Student: The target is an SH3 domain-containing protein from Clupeocephala.

Target sequence: MNHPLHFALLLLSLGFLCQTTTNAVLMDKLAYSKICADEECSYALSMAVALDDFTAPDCRFINIRKDQMIYVYSKLTPEEGTGVFWSGSVYSERYVDQMGILGYFPSNLVKETTKFKKDTDTVAIPTADVDFYCF

Starting minibinder: SQELQQEYEQFMQRQEQEYQQFLQKLEQEAQQGLSPEEVRLKLLEKLGEMHVKPHKVMQKLKRKALEQQQ

The predicted pose of the binder on its target:
Amino acid sequence: MNHPLHFALLLLSLGFLCQTTTNAVLMDKLAYSKICADEECSYALSMAVALDDFTAPDCRFINIRKDQMIYVYSKLTPEEGTGVFWSGSVYSERYVDQMGILGYFPSNLVKETTKFKKDTDTVAIPTADVDFYCF
Amino acid sequence: SQELQQEYEQFMQRQEQEYQQFLQKLEQEAQQGLSPEEVRLKLLEKLGEMHVKPHKVMQKLKRKALEQQQ
Repeated sequence: MNHPLHFALLLLSLGFLCQTTTNAVLMDKLAYSKICADEECSYALSMAVALDDFTAPDCRFINIRKDQMIYVYSKLTPEEGTGVFWSGSVYSERYVDQMGILGYFPSNLVKETTKFKKDTDTVAIPTADVDFYCF
Repeated sequence: SQELQQEYEQFMQRQEQEYQQFLQKLEQEAQQGLSPEEVRLKLLEKLGEMHVKPHKVMQKLKRKALEQQQ
């Protein structure tokens, strides 16, 4: 299983990387601070389940369907007058199926089922332009 | 751009090797008595890492590629 899956992953990733570099767009920030599991936001905070569908209004967001399992990577600190958004990706047993598909969604549309990082062990960091840069 | 593609390919090879080693270790721990619930939690957490880290590497490489087009 290693070679065919690894080869397909490399081919899909290379095609996606080449295709998206010509259409990059910097979008407005949804927030100026975020909570992550570590200072590099390289680990998931939790696993959640979608309570309802969500259709991404632009490239900063991801589509979610009811009952999908979702890894939560960061939780944006809400700004006055804006919704509360988290970032994540849809769970897949084969991680290559969801590779490169990460985005924001309203936090009130998911329910956390498993927390990997205790709230007291999380870190707050500023958001960066790349957090909202669509490729 | 060939340099960036090679960097990504090297990362993905290391990540796949790490994942296979993780699965072998997790199977050994299960045979040694680790509970099914703990096995599931360790696997879910590792898969989360496998989902997020390629995305972050890809974002970094796409930014570099965009800067090199100038």

Tutor: All structures and binding outcomes here are computed predictions, not measurements.

Student: Do E45Q and H55Y cost us anything in binding?

Tutor: No, predicted binding improves greatly, and this candidate becomes the parent sequence. Binder His55 touches only target Leu102, whereas tyrosine lies along the loop from Met99 to Leu102. Binder residue 45 meets target Phe116 either way. The larger ring may cover the loop better, though the two changes aren't separated.

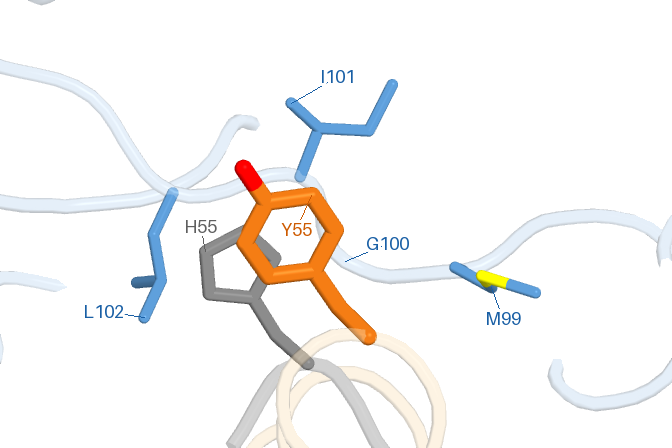
H55Y beside target Met99 to Leu102, with the old side chain gray, the new one orange and target residues blue. Only one of the repeated predictions is pictured each time, with dashes for its possible hydrogen bonds; the text goes by what most predictions agree on, which may be fewer bonds.

Student: Would one expect L44F with K62L to bind less well than the parent sequence?

Tutor: Yes, much weaker binding is expected. Binder Leu44 nestles among target Met47, Tyr71, Tyr91 and Phe116, and phenylalanine loses the packing against the first two. Binder Lys62 reaches target Phe16, Thr20 and Phe135, while the shorter leucine keeps only Phe135. Either loss could matter.

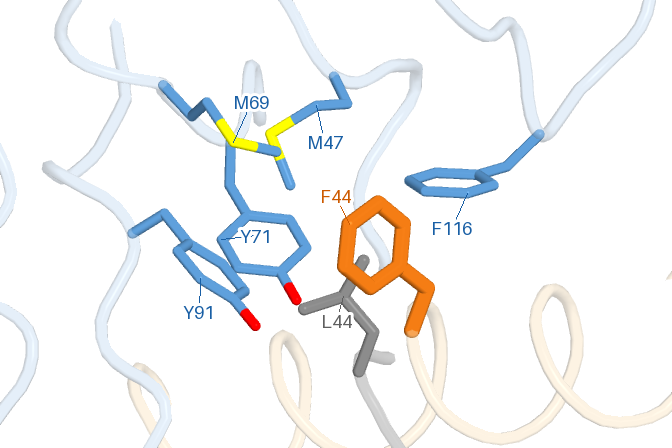
L44F among target Met47, Tyr71, Tyr91 and Phe116.

Student: What is your best estimate for H51E with V52M?

Tutor: They weaken binding sharply, by this prediction. Binder His51 hydrogen-bonds to the backbone of target Tyr95 and Gly100; glutamate bonds to target Tyr73 and Ser89 instead. Binder Met52 keeps valine's contacts with target Tyr73 and Leu102 and adds Ser42. The binder shifts, so the new contacts may come at the expense of overall fit.

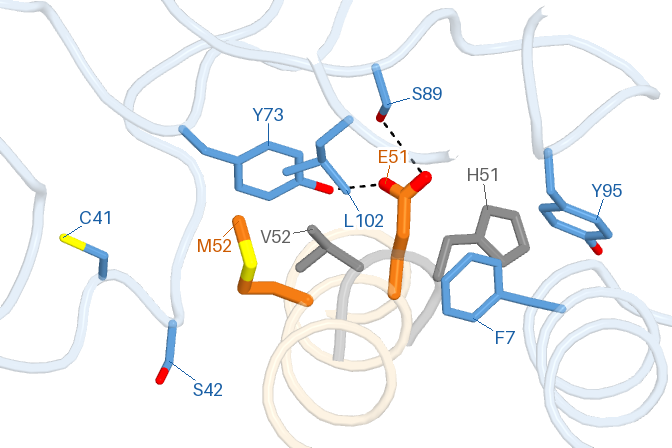
H51E and V52M near target Ser42, Tyr73, Ser89, Tyr95 and Leu102.

Student: In the model, does G48M tighten or loosen the complex?

Tutor: It loosens the modelled complex drastically. The backbone of binder Gly48 hydrogen-bonds to target Tyr71 and Tyr73, and with methionine the binder can't be placed reliably. Having no side chain probably lets glycine bring the helix close to those rings.

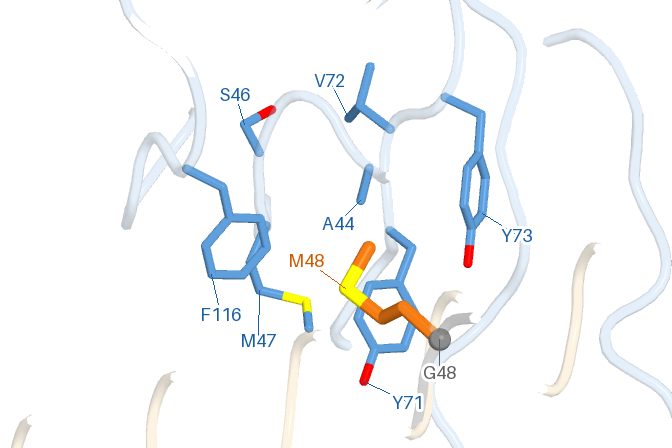
G48M laid onto the parent sequence's pose, near target Tyr71, Tyr73 and Phe116.

Student: Is M12Y with V52S an upgrade?

Tutor: No, it's a large predicted downgrade. Binder Met12 has no stable partner, while tyrosine reaches target His3, Phe7 and Met99. Binder Ser52 bonds to the backbone of target Ser42 but gives up valine's contact with Leu102, and the binder moves. Lost hydrophobic packing or the new ring's bulk could be responsible.

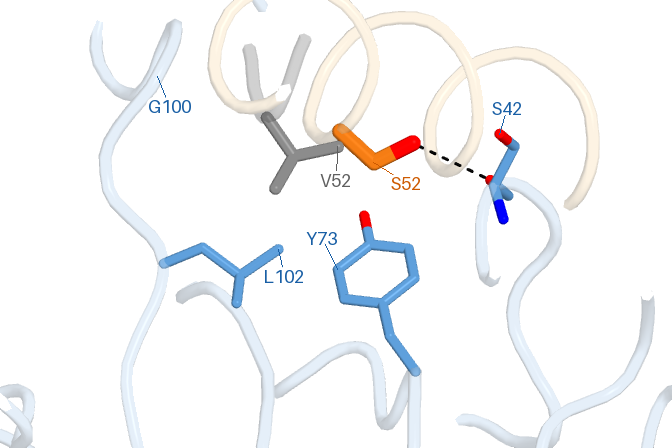
V52S beside target Ser42, Tyr73, Gly100 and Leu102.

Student: Does L44I cost us any binding?

Tutor: No, predicted binding holds, and the parent sequence stays. Binder Ile44 keeps the packing and backbone hydrogen bond with target Tyr71 but drops leucine's contacts with target Met47, Tyr91 and Phe116. Those three seem dispensable here.

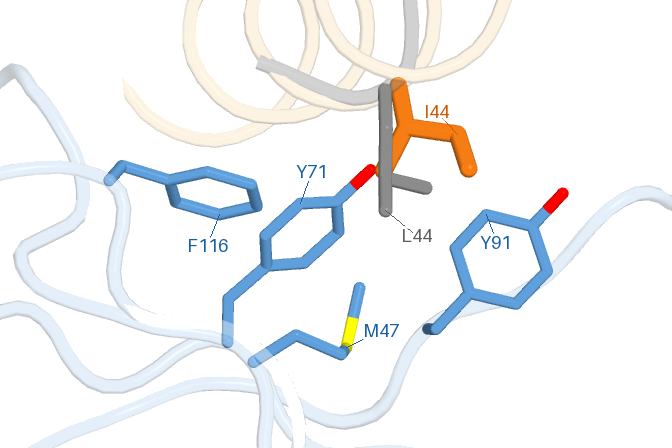
L44I among target Met47, Tyr71, Tyr91 and Phe116.

Student: Would you anticipate weaker binding from H51G with Y55H?

Tutor: Yes, far weaker binding is predicted. Binder Gly51 loses histidine's hydrogen bonds and only grazes target Tyr95, Gln98 and Met99. Binder residue 55 retreats from four target loop residues to Leu102 alone. Both changes thin the contact with one region, and glycine may also destabilize the helix.

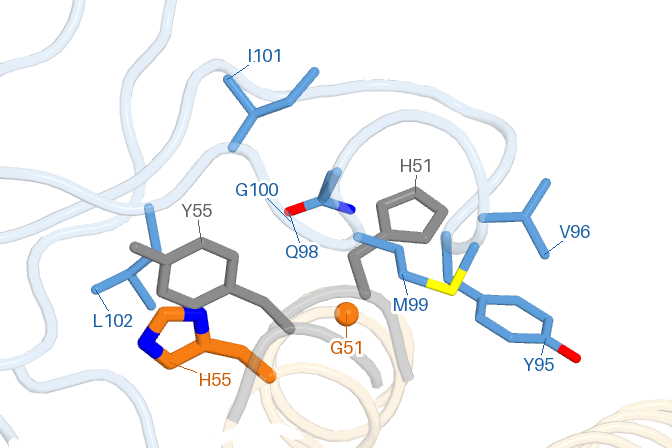
H51G and Y55H near target Tyr95 and Gln98 to Leu102.

Student: Would you estimate that K62G strengthens, weakens or preserves binding?

Tutor: It weakens predicted binding greatly. Glycine keeps none of binder Lys62's contacts with target Phe16, Thr20 and Phe135. Lysine's long hydrocarbon stem can pack against aromatic rings, which may explain why this single change is so costly, although helix stability could contribute.

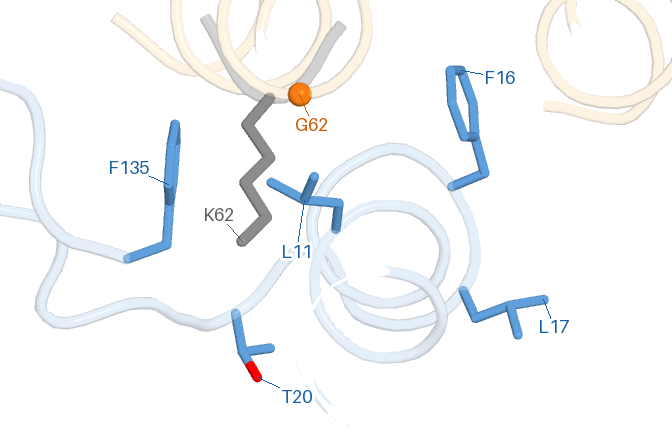
K62G near target Phe16, Thr20 and Phe135.

Student: Do Q45E and L47M tighten or loosen the complex?

Tutor: They tighten the modelled complex, and both carry forward in the parent sequence. Binder residue 45 returns to glutamate, still against target Phe116. Binder Leu47 brushes target Tyr71, Tyr91 and Tyr95, and methionine brushes only Tyr71. These contacts don't explain the gain.

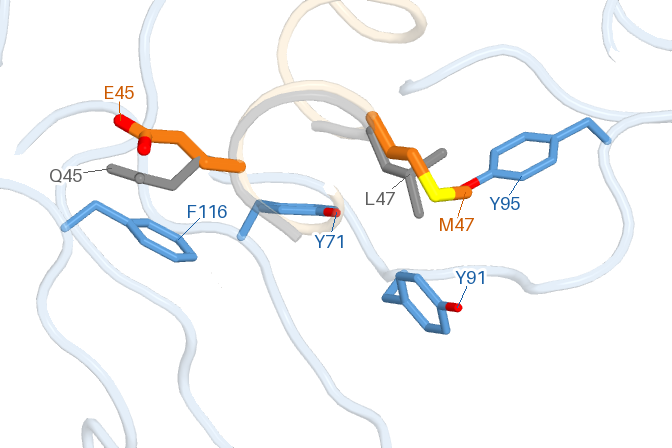
L47M and Q45E near target Tyr71, Tyr91, Tyr95 and Phe116.

Student: Is L41M with E45K an upgrade over that parent sequence?

Tutor: No, it's a predicted downgrade. Binder Met41 rests against target Thr114 and Phe116, which leucine hardly reaches, and binder Lys45 keeps glutamate's contact with Phe116. The charge reversal might be unfavorable, but the contacts show no clear cause.

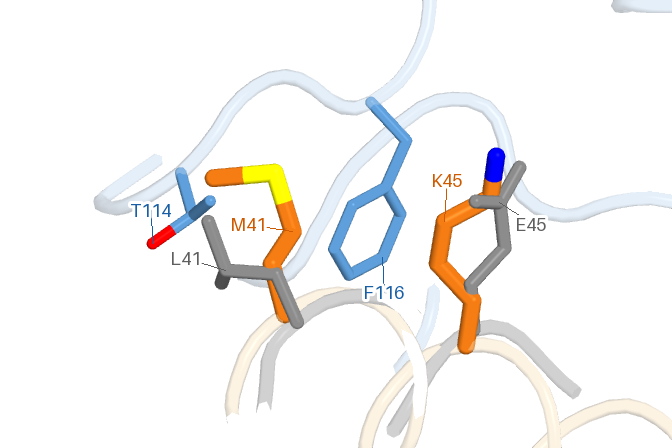
L41M and E45K beside target Thr114 and Phe116.

Student: Does G48F cost us anything?

Tutor: Yes, a great deal of predicted binding is lost. Where binder Gly48 bonds through its backbone to target Tyr71 and Tyr73, phenylalanine yields no dependable bound arrangement. Aromatic rings often pair well, but there is probably no room for another here.

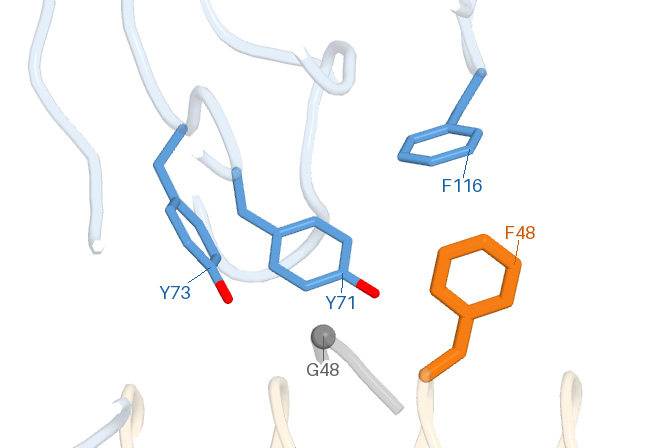
G48F beside target Tyr71, Tyr73 and Phe116.

Student: Would one expect G48I with L61M to bind less well?

Tutor: Yes, much weaker binding is expected. Binder Leu61 has no consistent target contact to lose, whereas Gly48 has its two hydrogen bonds. This candidate's placement is too uncertain to read new contacts. L61M isn't tested alone, but crowding at position 48 would fit isoleucine, methionine and phenylalanine alike.

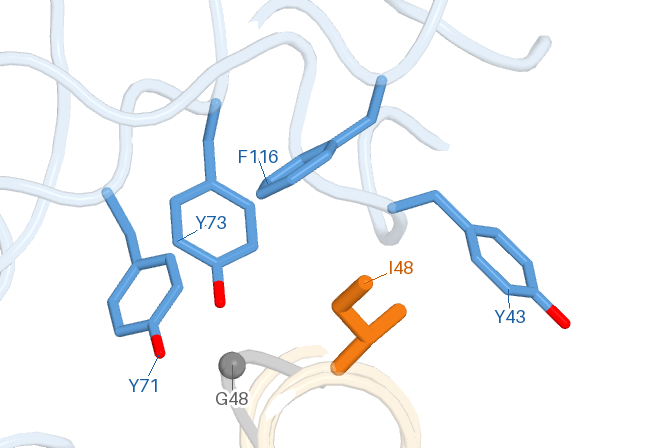
G48I near target Tyr43, Tyr71, Tyr73 and Phe116.

Student: What is your estimate for K56G with A65E?

Tutor: They weaken binding severely, by this prediction. Binder Lys56 hydrogen-bonds to the backbone of target Glu40 and Cys41 and leans on Leu102; glycine does none of this. Binder residue 65 has no lasting contact in either form. The binder also shifts, losing its Gly48 bond to target Tyr73, so the lysine may help hold the helix in place.

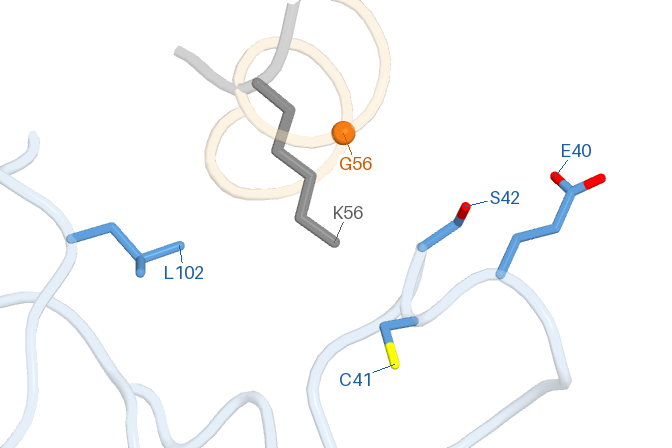
K56G near target Glu40, Cys41, Ser42 and Leu102.

Student: In the model, does E49H tighten or loosen the complex?

Tutor: It tightens the modelled complex and joins the parent sequence. Binder Glu49 only rests against target Tyr43. Histidine keeps that contact, packs against target Ser42 and hydrogen-bonds to its side chain and backbone. Binder Glu45 and Lys46 also engage Tyr43, though a few contacts elsewhere disappear. A ring that can both donate and accept hydrogen bonds seems to suit this loop.

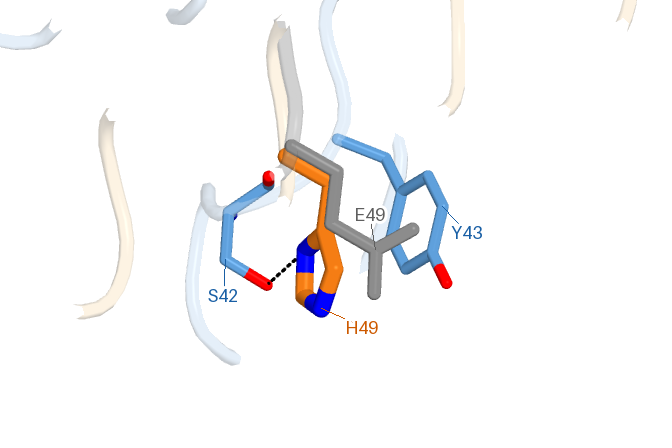
E49H beside target Ser42 and Tyr43.

Student: Is P54R an upgrade?

Tutor: No, it's a downgrade in the predictions. Binder Pro54 makes no persistent contact, and arginine only skims target Tyr95, Val96 and Gln98. The binder repositions, and its Glu45 and Lys46 lose interactions with target Tyr43. Proline's rigidity may help shape the helix for this surface.

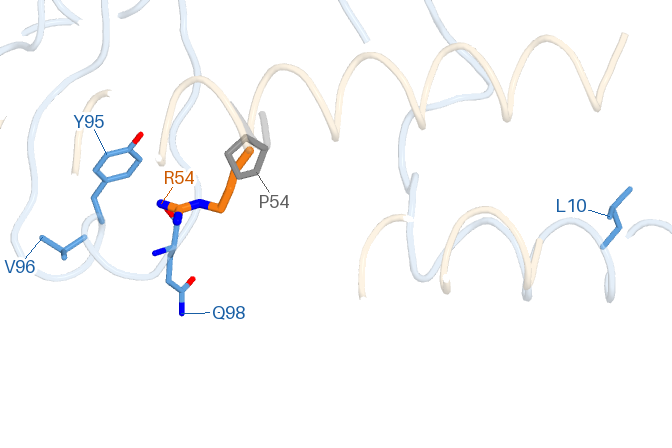
P54R near target Tyr95, Val96 and Gln98.

Student: Do E16D and K53Y cost us binding?

Tutor: Yes, the predicted loss is large. Binder Lys53 forms a salt bridge with target Glu40, while tyrosine finds no stable partner and the binder shifts. Binder residue 16 has no regular contact before or after. The lost charge pair is the likelier cause, though it isn't isolated.

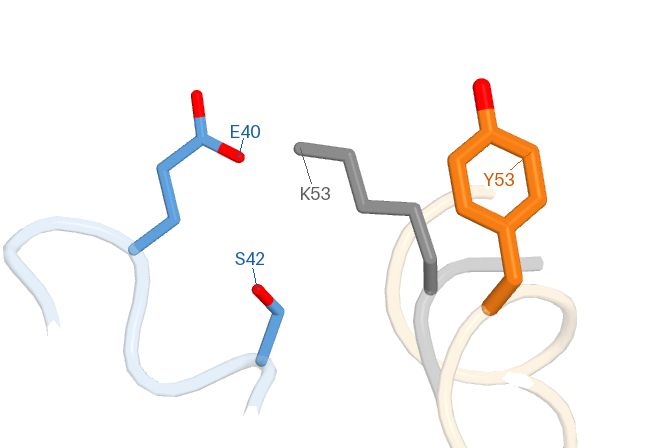
K53Y near target Glu40 and Ser42.

Student: Would you anticipate weaker binding from M47N with Y55W?

Tutor: No, comparable binding is predicted, and neither change is kept. In the parent sequence, binder Met47 now touches target Met99; asparagine merely grazes target Tyr71, Glu93 and Tyr95. Binder Trp55 covers target Gly100 to Leu102 as tyrosine does, and adds Met99. Either large ring may serve, unless the two changes offset each other.

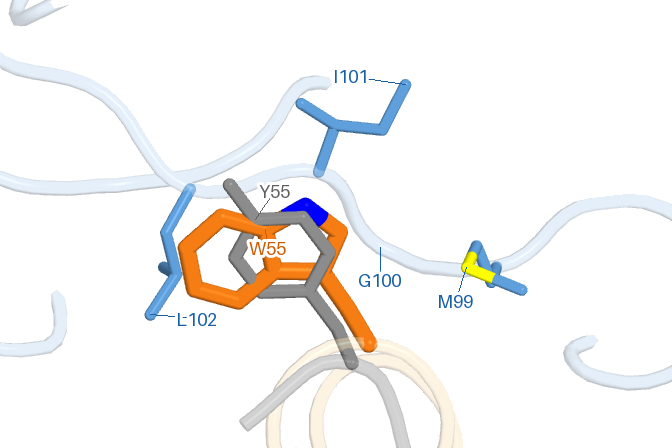
Y55W beside target Met99, Gly100, Ile101 and Leu102.

Student: Would you estimate that M47R strengthens, weakens or preserves binding?

Tutor: It preserves binding, by this prediction, so the parent sequence stands. Binder Arg47 trades methionine's contact with target Met99 for packing against Tyr91 and Tyr95 and hydrogen bonds to the backbone of Ser92 and Glu93. Extra polar contacts need not help, perhaps because they replace bonds to water.

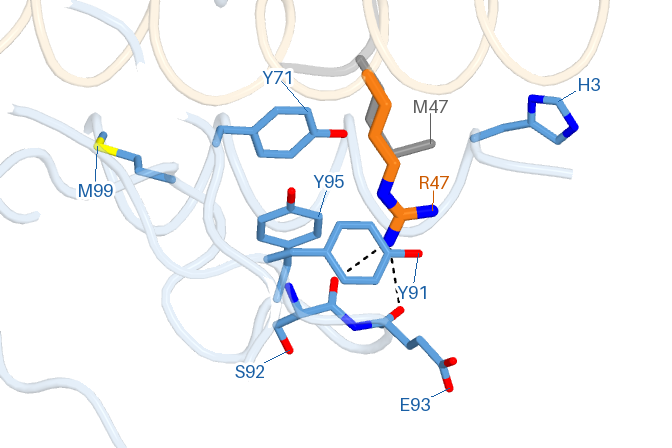
M47R near target Tyr91, Ser92, Glu93, Tyr95 and Met99.

Student: Which candidate ranks highest overall?

Tutor: The one carrying L47M, E49H and H55Y, with binder residue 45 back at its starting glutamate. It is predicted to bind far better than the start, with a confidently modelled interface.

Its sequence: SQELQQEYEQFMQRQEQEYQQFLQKLEQEAQQGLSPEEVRLKLLEKMGHMHVKPYKVMQKLKRKALEQQQ

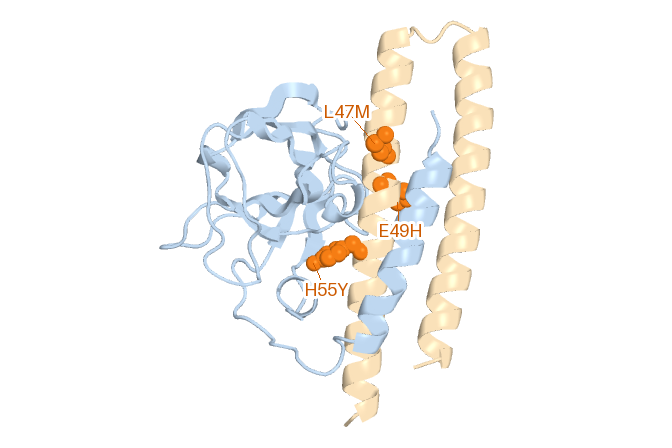
The whole final complex, with the target pale blue, the binder pale orange and the side chains changed by L47M, E49H and H55Y as orange spheres.

Student: What does this target want from a binder?

Tutor: The predictions favor an interface carried mainly by the binder's second helix. Single changes give the clearest evidence: glycine at 48 against target Tyr71 and Tyr73, histidine at 49 against target Ser42 and Tyr43, a long lysine at 62 near target Thr20 and Phe135, and proline at 54. Leucine or isoleucine suits position 44, beside target Tyr71.

Paired changes suggest, less firmly, a large aromatic ring at 55 over the target's Met99 to Leu102 loop, histidine at 51 and a compact hydrophobic valine at 52. They also point to lysines at 53 and 56, facing the charge and backbone of target Glu40, respectively. Binder position 47 tolerates quite different side chains.

The predictions argue against adding bulk at 48, stripping away those lysines, or accepting new contacts that shift the binder out of position.